Designing a nanobody against a gammaproteobacterial DNA methylase

The starting design is a nanobody that sits against a DNA methylase from Gammaproteobacteria, using all three of its CDR loops. Both the structures and the binding outcomes described here are computer predictions, not measurements.

The target, which may be one domain of the enzyme: MGKNITAQELGIDLVQGGEGALFKWLLASFLMGKRIRAQAAVQTYQVIVDRHGRDTPGKLAACSSQELVRMLGEGGYARYDESTAVRLLALANKLMDEYGGTVSAMSAASADRREFEKRLRDFNGIGPKTAEIFMAEAGEVLF

The starting nanobody: DVQLVESGGGLVQPGGSLRLSCAASESYFRGKAMAWYRQGPGEQRELVAVIMSFGKAFYADSVKGRFTISRDNAKNMVYLLMSNLRPEDTAVYYCNRRTGDPWGQGTQVTVSS

In silico complex, binder last:
């Protein structure tokens, strides 16, 4: 499966970028954690964040599912686009509803790294691969 | 091999204030979330406050509004300002990274009339 794309390669500064960087990396990790070509995942991240400015949970959750399906299509993320759009909205809303809209709050609510990974995997569509990708870089910032 | 030192504990009356300090080596501190924990007599160690490398702070419900965690990244220091102290805040307070590293000696806080 090869090397995953890094946060730095996407222009995400996890050390200095605060809450915004953590959310952007979660979004990128979600897209990269599917059985979709890495190029399509990266392009789709750039479409959502850079082209359409949906770089916070609130901004992402303000999209309709149809808007997100179109953005996924723009990035070449056509396989599973309807289910992915639903899961992206659910991810943003759950983060806002349960953790005040920040990944760092979810970390603070977790006793340790293992509990945090369990909370991550409680999000619909976040499986072991997505959690692995996210924690490979964000784990050092959060724990 | 000492990588952090807690200090600033003491005896204080209910309603009083104390400021705890944690001095760490740069390699221990840099880029890490830092936390204060406490362990009361016969109790399990519990998380009190967390501060991210970028300065965002979080608190246990029992201390919200009374305690303030802060950090000075240039000096590799973490602080816990404790106000309106209560007898149930009596504990040994520990500073640590959240990675499960060995615990320091801690600093005793005793709140008693």

Residues are numbered sequentially along each chain, not by an antibody scheme. In the nanobody's CDR1, K32 forms a salt bridge with the target's E140. In CDR2, F54 rests against target residues G18, E19 and L22, while M52 meets S104 on a target helix and F58 covers that helix's S104, A105 and A108. In CDR3, R98 hydrogen-bonds to the target's S107 and the backbone of S107 and S110, and leans on its F143. Every change is made in the nanobody, and each variant is compared with the best design so far, called the template.

A33W, in CDR1, is predicted to weaken binding greatly. The alanine only grazes the target's V141, L142 and F143, and with tryptophan the nanobody has no reliable placement. Light contact need not mean spare room: this position may lie too close to the target for a large ring.

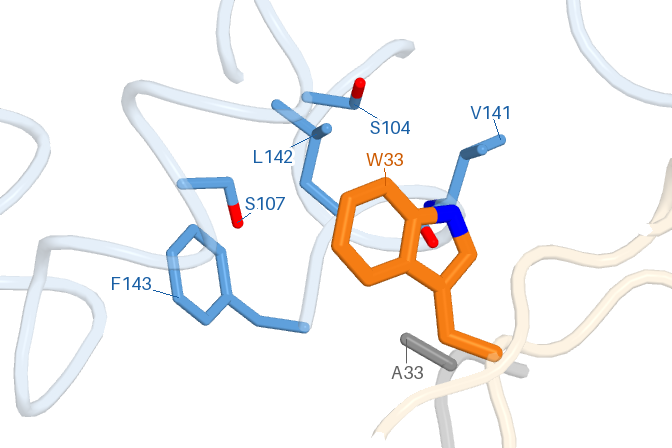
A33W beside the target's V141, L142 and F143, with the old side chain gray, the new one orange and target residues blue. Each close-up shows one of several predicted models, with close polar atoms joined by dashes; the text goes by what most predictions agree on, which may be fewer bonds.

With G31Y/S53Y/F54I/F58Y, predicted binding weakens. G31 in CDR1 and S53 in CDR2 only brush the target, near E140 and V15 respectively, and both become bulky. Meanwhile, position 54 loses its ring and the ring at 58 gains a hydroxyl. The resulting complex is too uncertain to read, so no single change can be blamed.

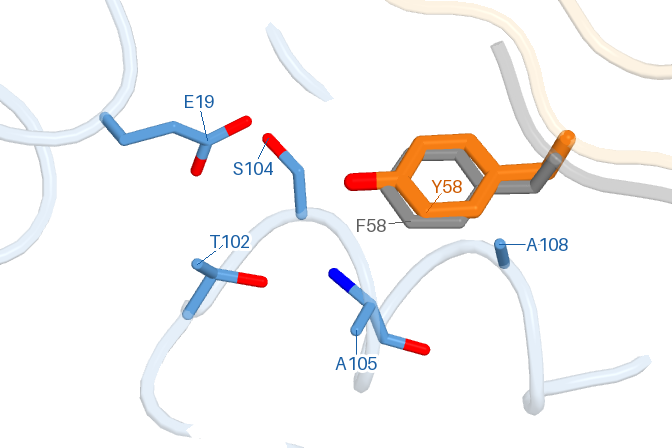
F58Y near the target's S104, A105 and A108.

K32L/A33G/F54I/R98F brings a large predicted loss of binding. Leucine cannot make K32's salt bridge to the target's E140, and a phenylalanine side chain cannot donate R98's hydrogen bonds. Those losses are plausible causes, but positions 33 and 54 also shrink, and no dependable arrangement emerges to separate the effects.

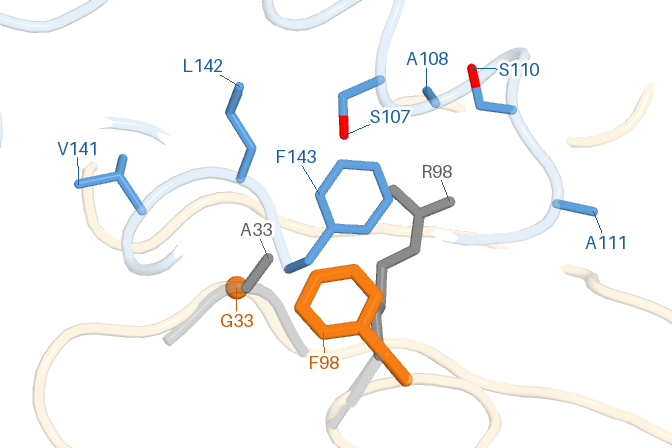
R98F and A33G, laid onto the template's pose, near the target's S107, S110, V141 and F143.

T99F, in CDR3, is expected to weaken binding. The threonine just reaches the target's F143. Two phenylalanines could in principle stack, but the variant has no trustworthy pose, and the contacts leave the loss unexplained.

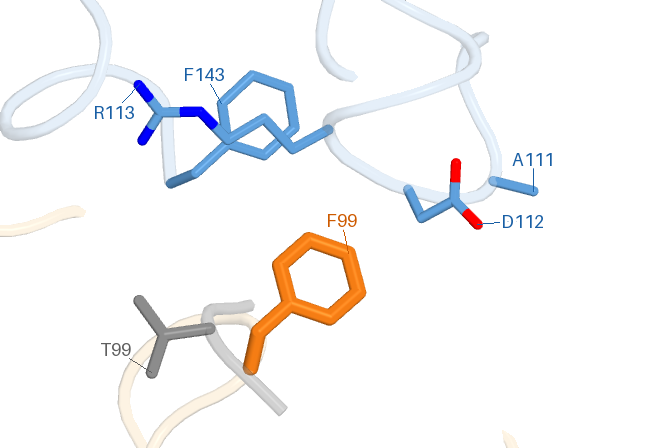
T99F near the target's A111, D112 and F143.

For F54H, the prediction is weaker binding. Phenylalanine lies against the target's G18, E19 and L22, whereas the histidine variant cannot be placed with confidence. A glycine leaves a helix or loop surface open for a ring to cover, and histidine is probably too small and polar to do that as well here.

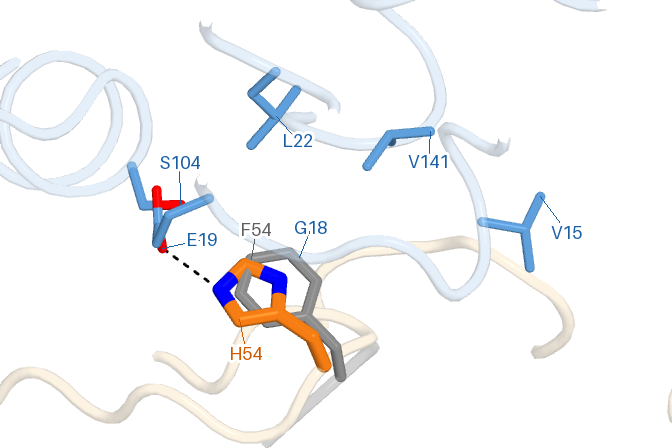
F54H beside the target's G18, E19 and L22.

F58D also weakens predicted binding. It replaces the ring over the target's S104, A105 and A108 with a short, charged side chain, and the docking becomes uncertain. These small helix residues offer a shallow surface with no positive charge, which likely suits aspartate poorly.

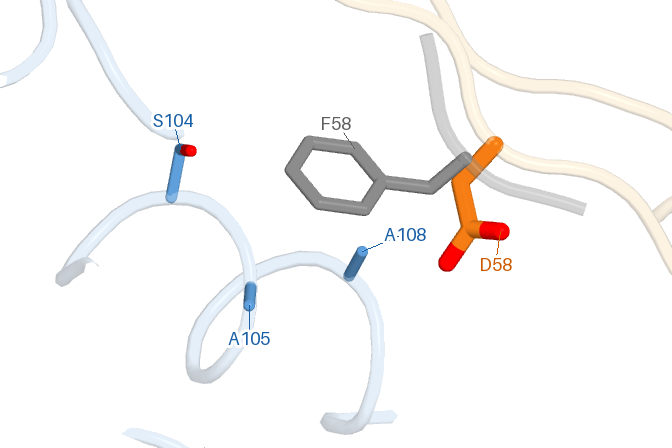
F58D beside the target's S104, A105 and A108.

K56S, in CDR2, is predicted to strengthen binding. The lysine makes only glancing contact with the target's E19 and S104, forming no salt bridge despite the nearby acid. Serine hydrogen-bonds to E19, suggesting that a short, well-placed donor serves better than a long, flexible charge. This variant becomes the template.

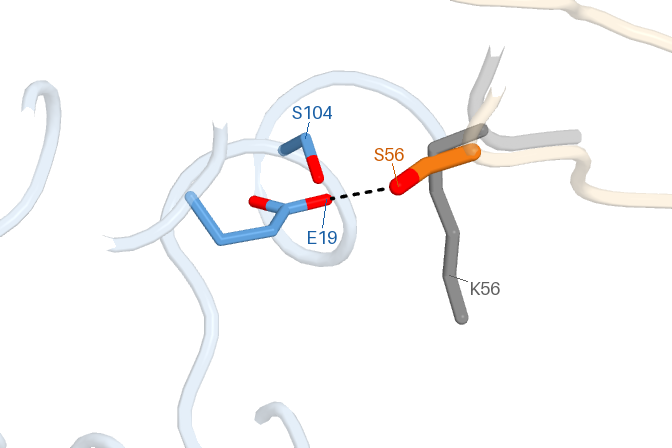
K56S with the target's E19 and S104.

S53L/F54L/S56L/R98K sharply weakens modelled binding, and the pose is unresolved. The leucines add bulk at 53, remove the ring at 54 and take away the hydroxyl that bonds to the target's E19. Lysine keeps the charge at 98 but lacks arginine's flat, branched tip, which can donate hydrogen bonds in several directions. Any of these could contribute.

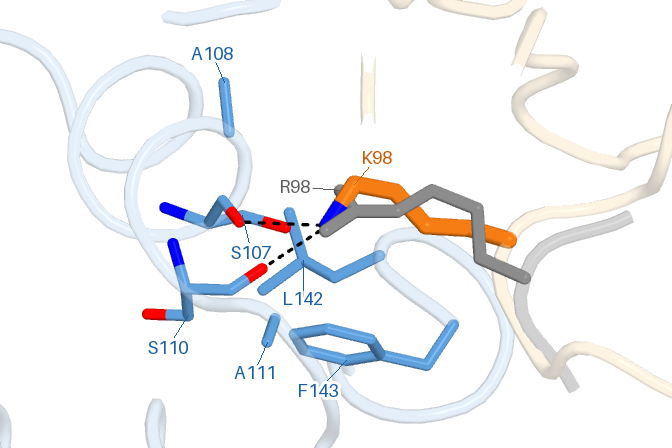
R98K near the target's S107, S110 and F143.

A33E is predicted to make binding much weaker. In this template the alanine lightly touches the target's V141 and L142, and with glutamate no convincing complex forms. A charge is an awkward neighbor for these hydrophobic residues, and together with A33W the result suggests that space is tight.

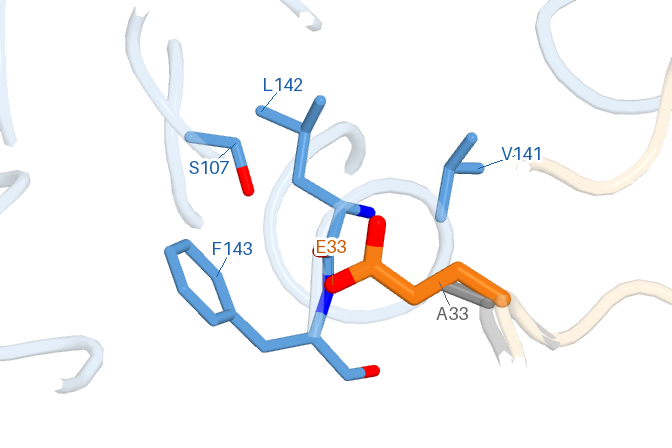
A33E, laid onto the template's pose, near the target's V141, L142 and F143.

F58L causes a steep drop in predicted binding and leaves the nanobody's placement in doubt. Leucine is still hydrophobic, so greasiness alone seems insufficient. The target's S104, A105 and A108 probably need the reach and flat face of an aromatic ring.

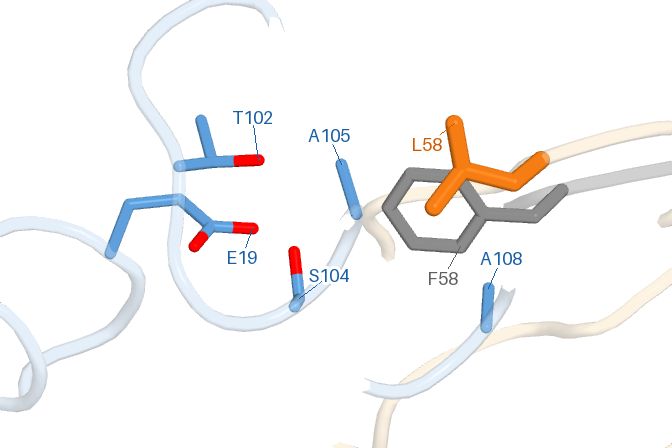
F58L beside the target's S104, A105 and A108.

K32N/A33V/F58L/R98F is likewise expected to weaken binding greatly. It removes the charge facing the target's E140, enlarges position 33 and strips the side-chain donors from 98. No reliable pose results. Because F58L is very damaging alone, this variant says little about its companions.

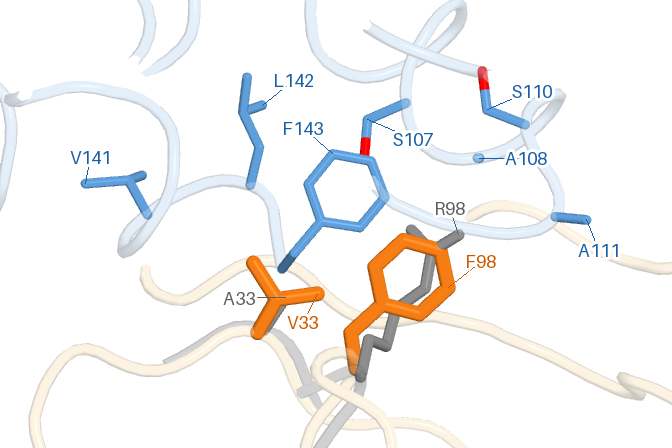
R98F and A33V, laid onto the template's pose, near the target's S107, S110, V141 and F143.

D101G, in CDR3, strengthens predicted binding. Neither aspartate nor glycine keeps a steady contact with the target, so the contacts do not explain the gain. Altered loop flexibility or the loss of a negative charge might be responsible. The change joins K56S in the template.

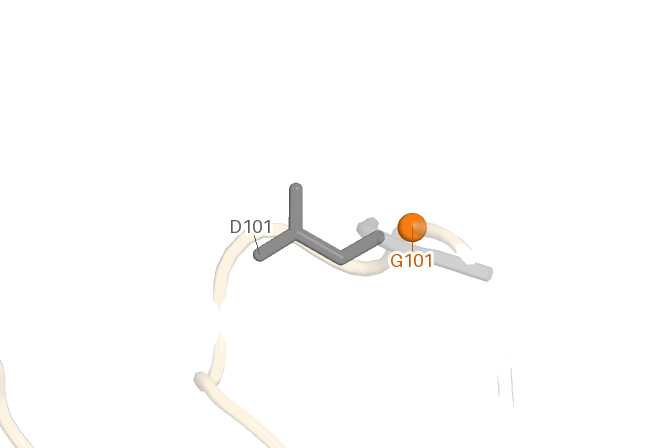
D101G, with no target residue close enough to be drawn.

Y28S/S53F/F54W/F58Y is predicted to strengthen binding greatly. Position 28, in CDR1, has no lasting target contact before or after. F53 now packs against the target's V15, which serine only skimmed. W54 keeps the contacts with target residues G18, E19 and L22, extends to V141 and hydrogen-bonds to E19, as its ring NH allows. Y58 still covers the helix and adds a hydrogen bond to the target's S104.

The gain plausibly comes from extending existing ring contacts and adding polar ones, though no change is isolated. F58Y also appeared in an earlier losing combination, a reminder that a group's outcome is not a verdict on each member. All four changes enter the template.

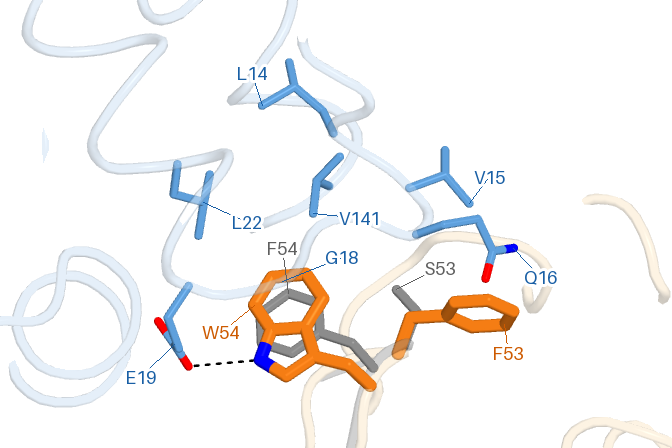
F54W and S53F with the target's V15, G18, E19, L22 and V141.

With Y58V, modelled binding becomes far weaker. Valine retains contact with the target's A108 but loses A105 and S104, including the hydrogen bond. The nanobody's V50 picks up contact with A108, while its M52 loses the target's L142. As with aspartate and leucine, the likely problem is that no ring spans the helix.

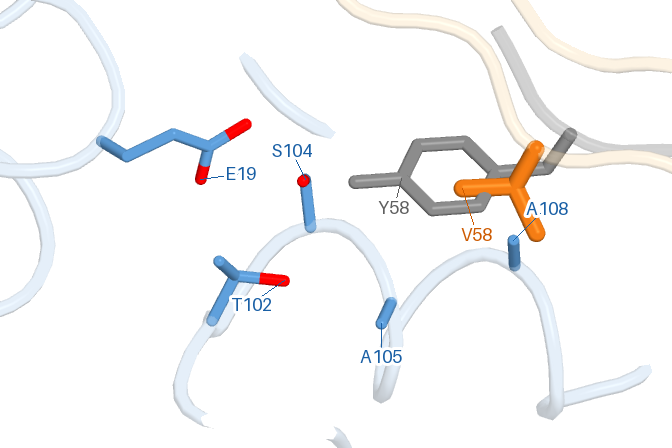
Y58V near the target's S104, A105 and A108.

F53H/W54F/Y58F/T99Q is predicted to weaken binding by a wide margin. H53 only brushes the target's V15 and Q16. F54 gives up V141 and the hydrogen bond to E19, and F58 gives up the bond to S104. Q99 gains packing and a backbone hydrogen bond with the target's F143, but the nanobody's R97 loses its own bond to that backbone and its salt bridge to E140. The new contacts apparently fail to offset these losses, whose individual costs remain unknown.

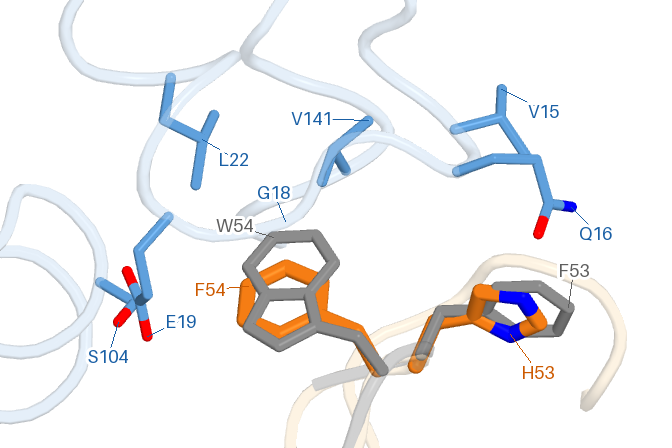
W54F and F53H with the target's V15, G18, E19, L22 and V141.

The best design overall carries Y28S/S53F/F54W/K56S/F58Y/D101G. It has a confidently modelled interface and is predicted to bind far more strongly than the start.

Its sequence: DVQLVESGGGLVQPGGSLRLSCAASESSFRGKAMAWYRQGPGEQRELVAVIMFWGSAYYADSVKGRFTISRDNAKNMVYLLMSNLRPEDTAVYYCNRRTGGPWGQGTQVTVSS

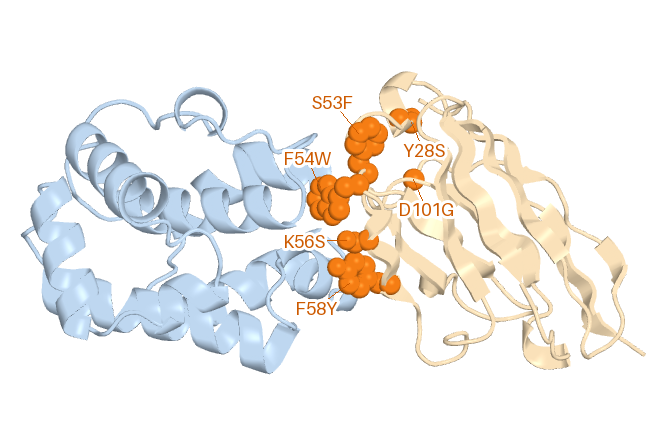
The final complex, with the target pale blue, the nanobody pale orange and side chains that differ from the start as orange spheres.

Against this target, the predictions favor an aromatic CDR2 edged with hydrogen bonds. The clearest need is a ring at nanobody position 58, over the target's S104, A105 and A108, with tyrosine in the best design. Position 54 suits a large hydrophobic ring across the target's G18, E19, L22 and V141, and serine at 56 bonds to E19. Alongside them, F53 covers the target's V15 and M52 meets its S104 and L142.

The predictions also favor keeping the nanobody's A33 small, where it packs against the target's L142 and pairs backbones with V141, and they prefer glycine to aspartate at 101. The best design retains K32 and R97 for the target's E140, and R98 for its S107, S110 and F143, though none was changed alone. The changes to avoid are bulk or charge at 33, histidine at 54, phenylalanine at 99 and loss of the ring at 58.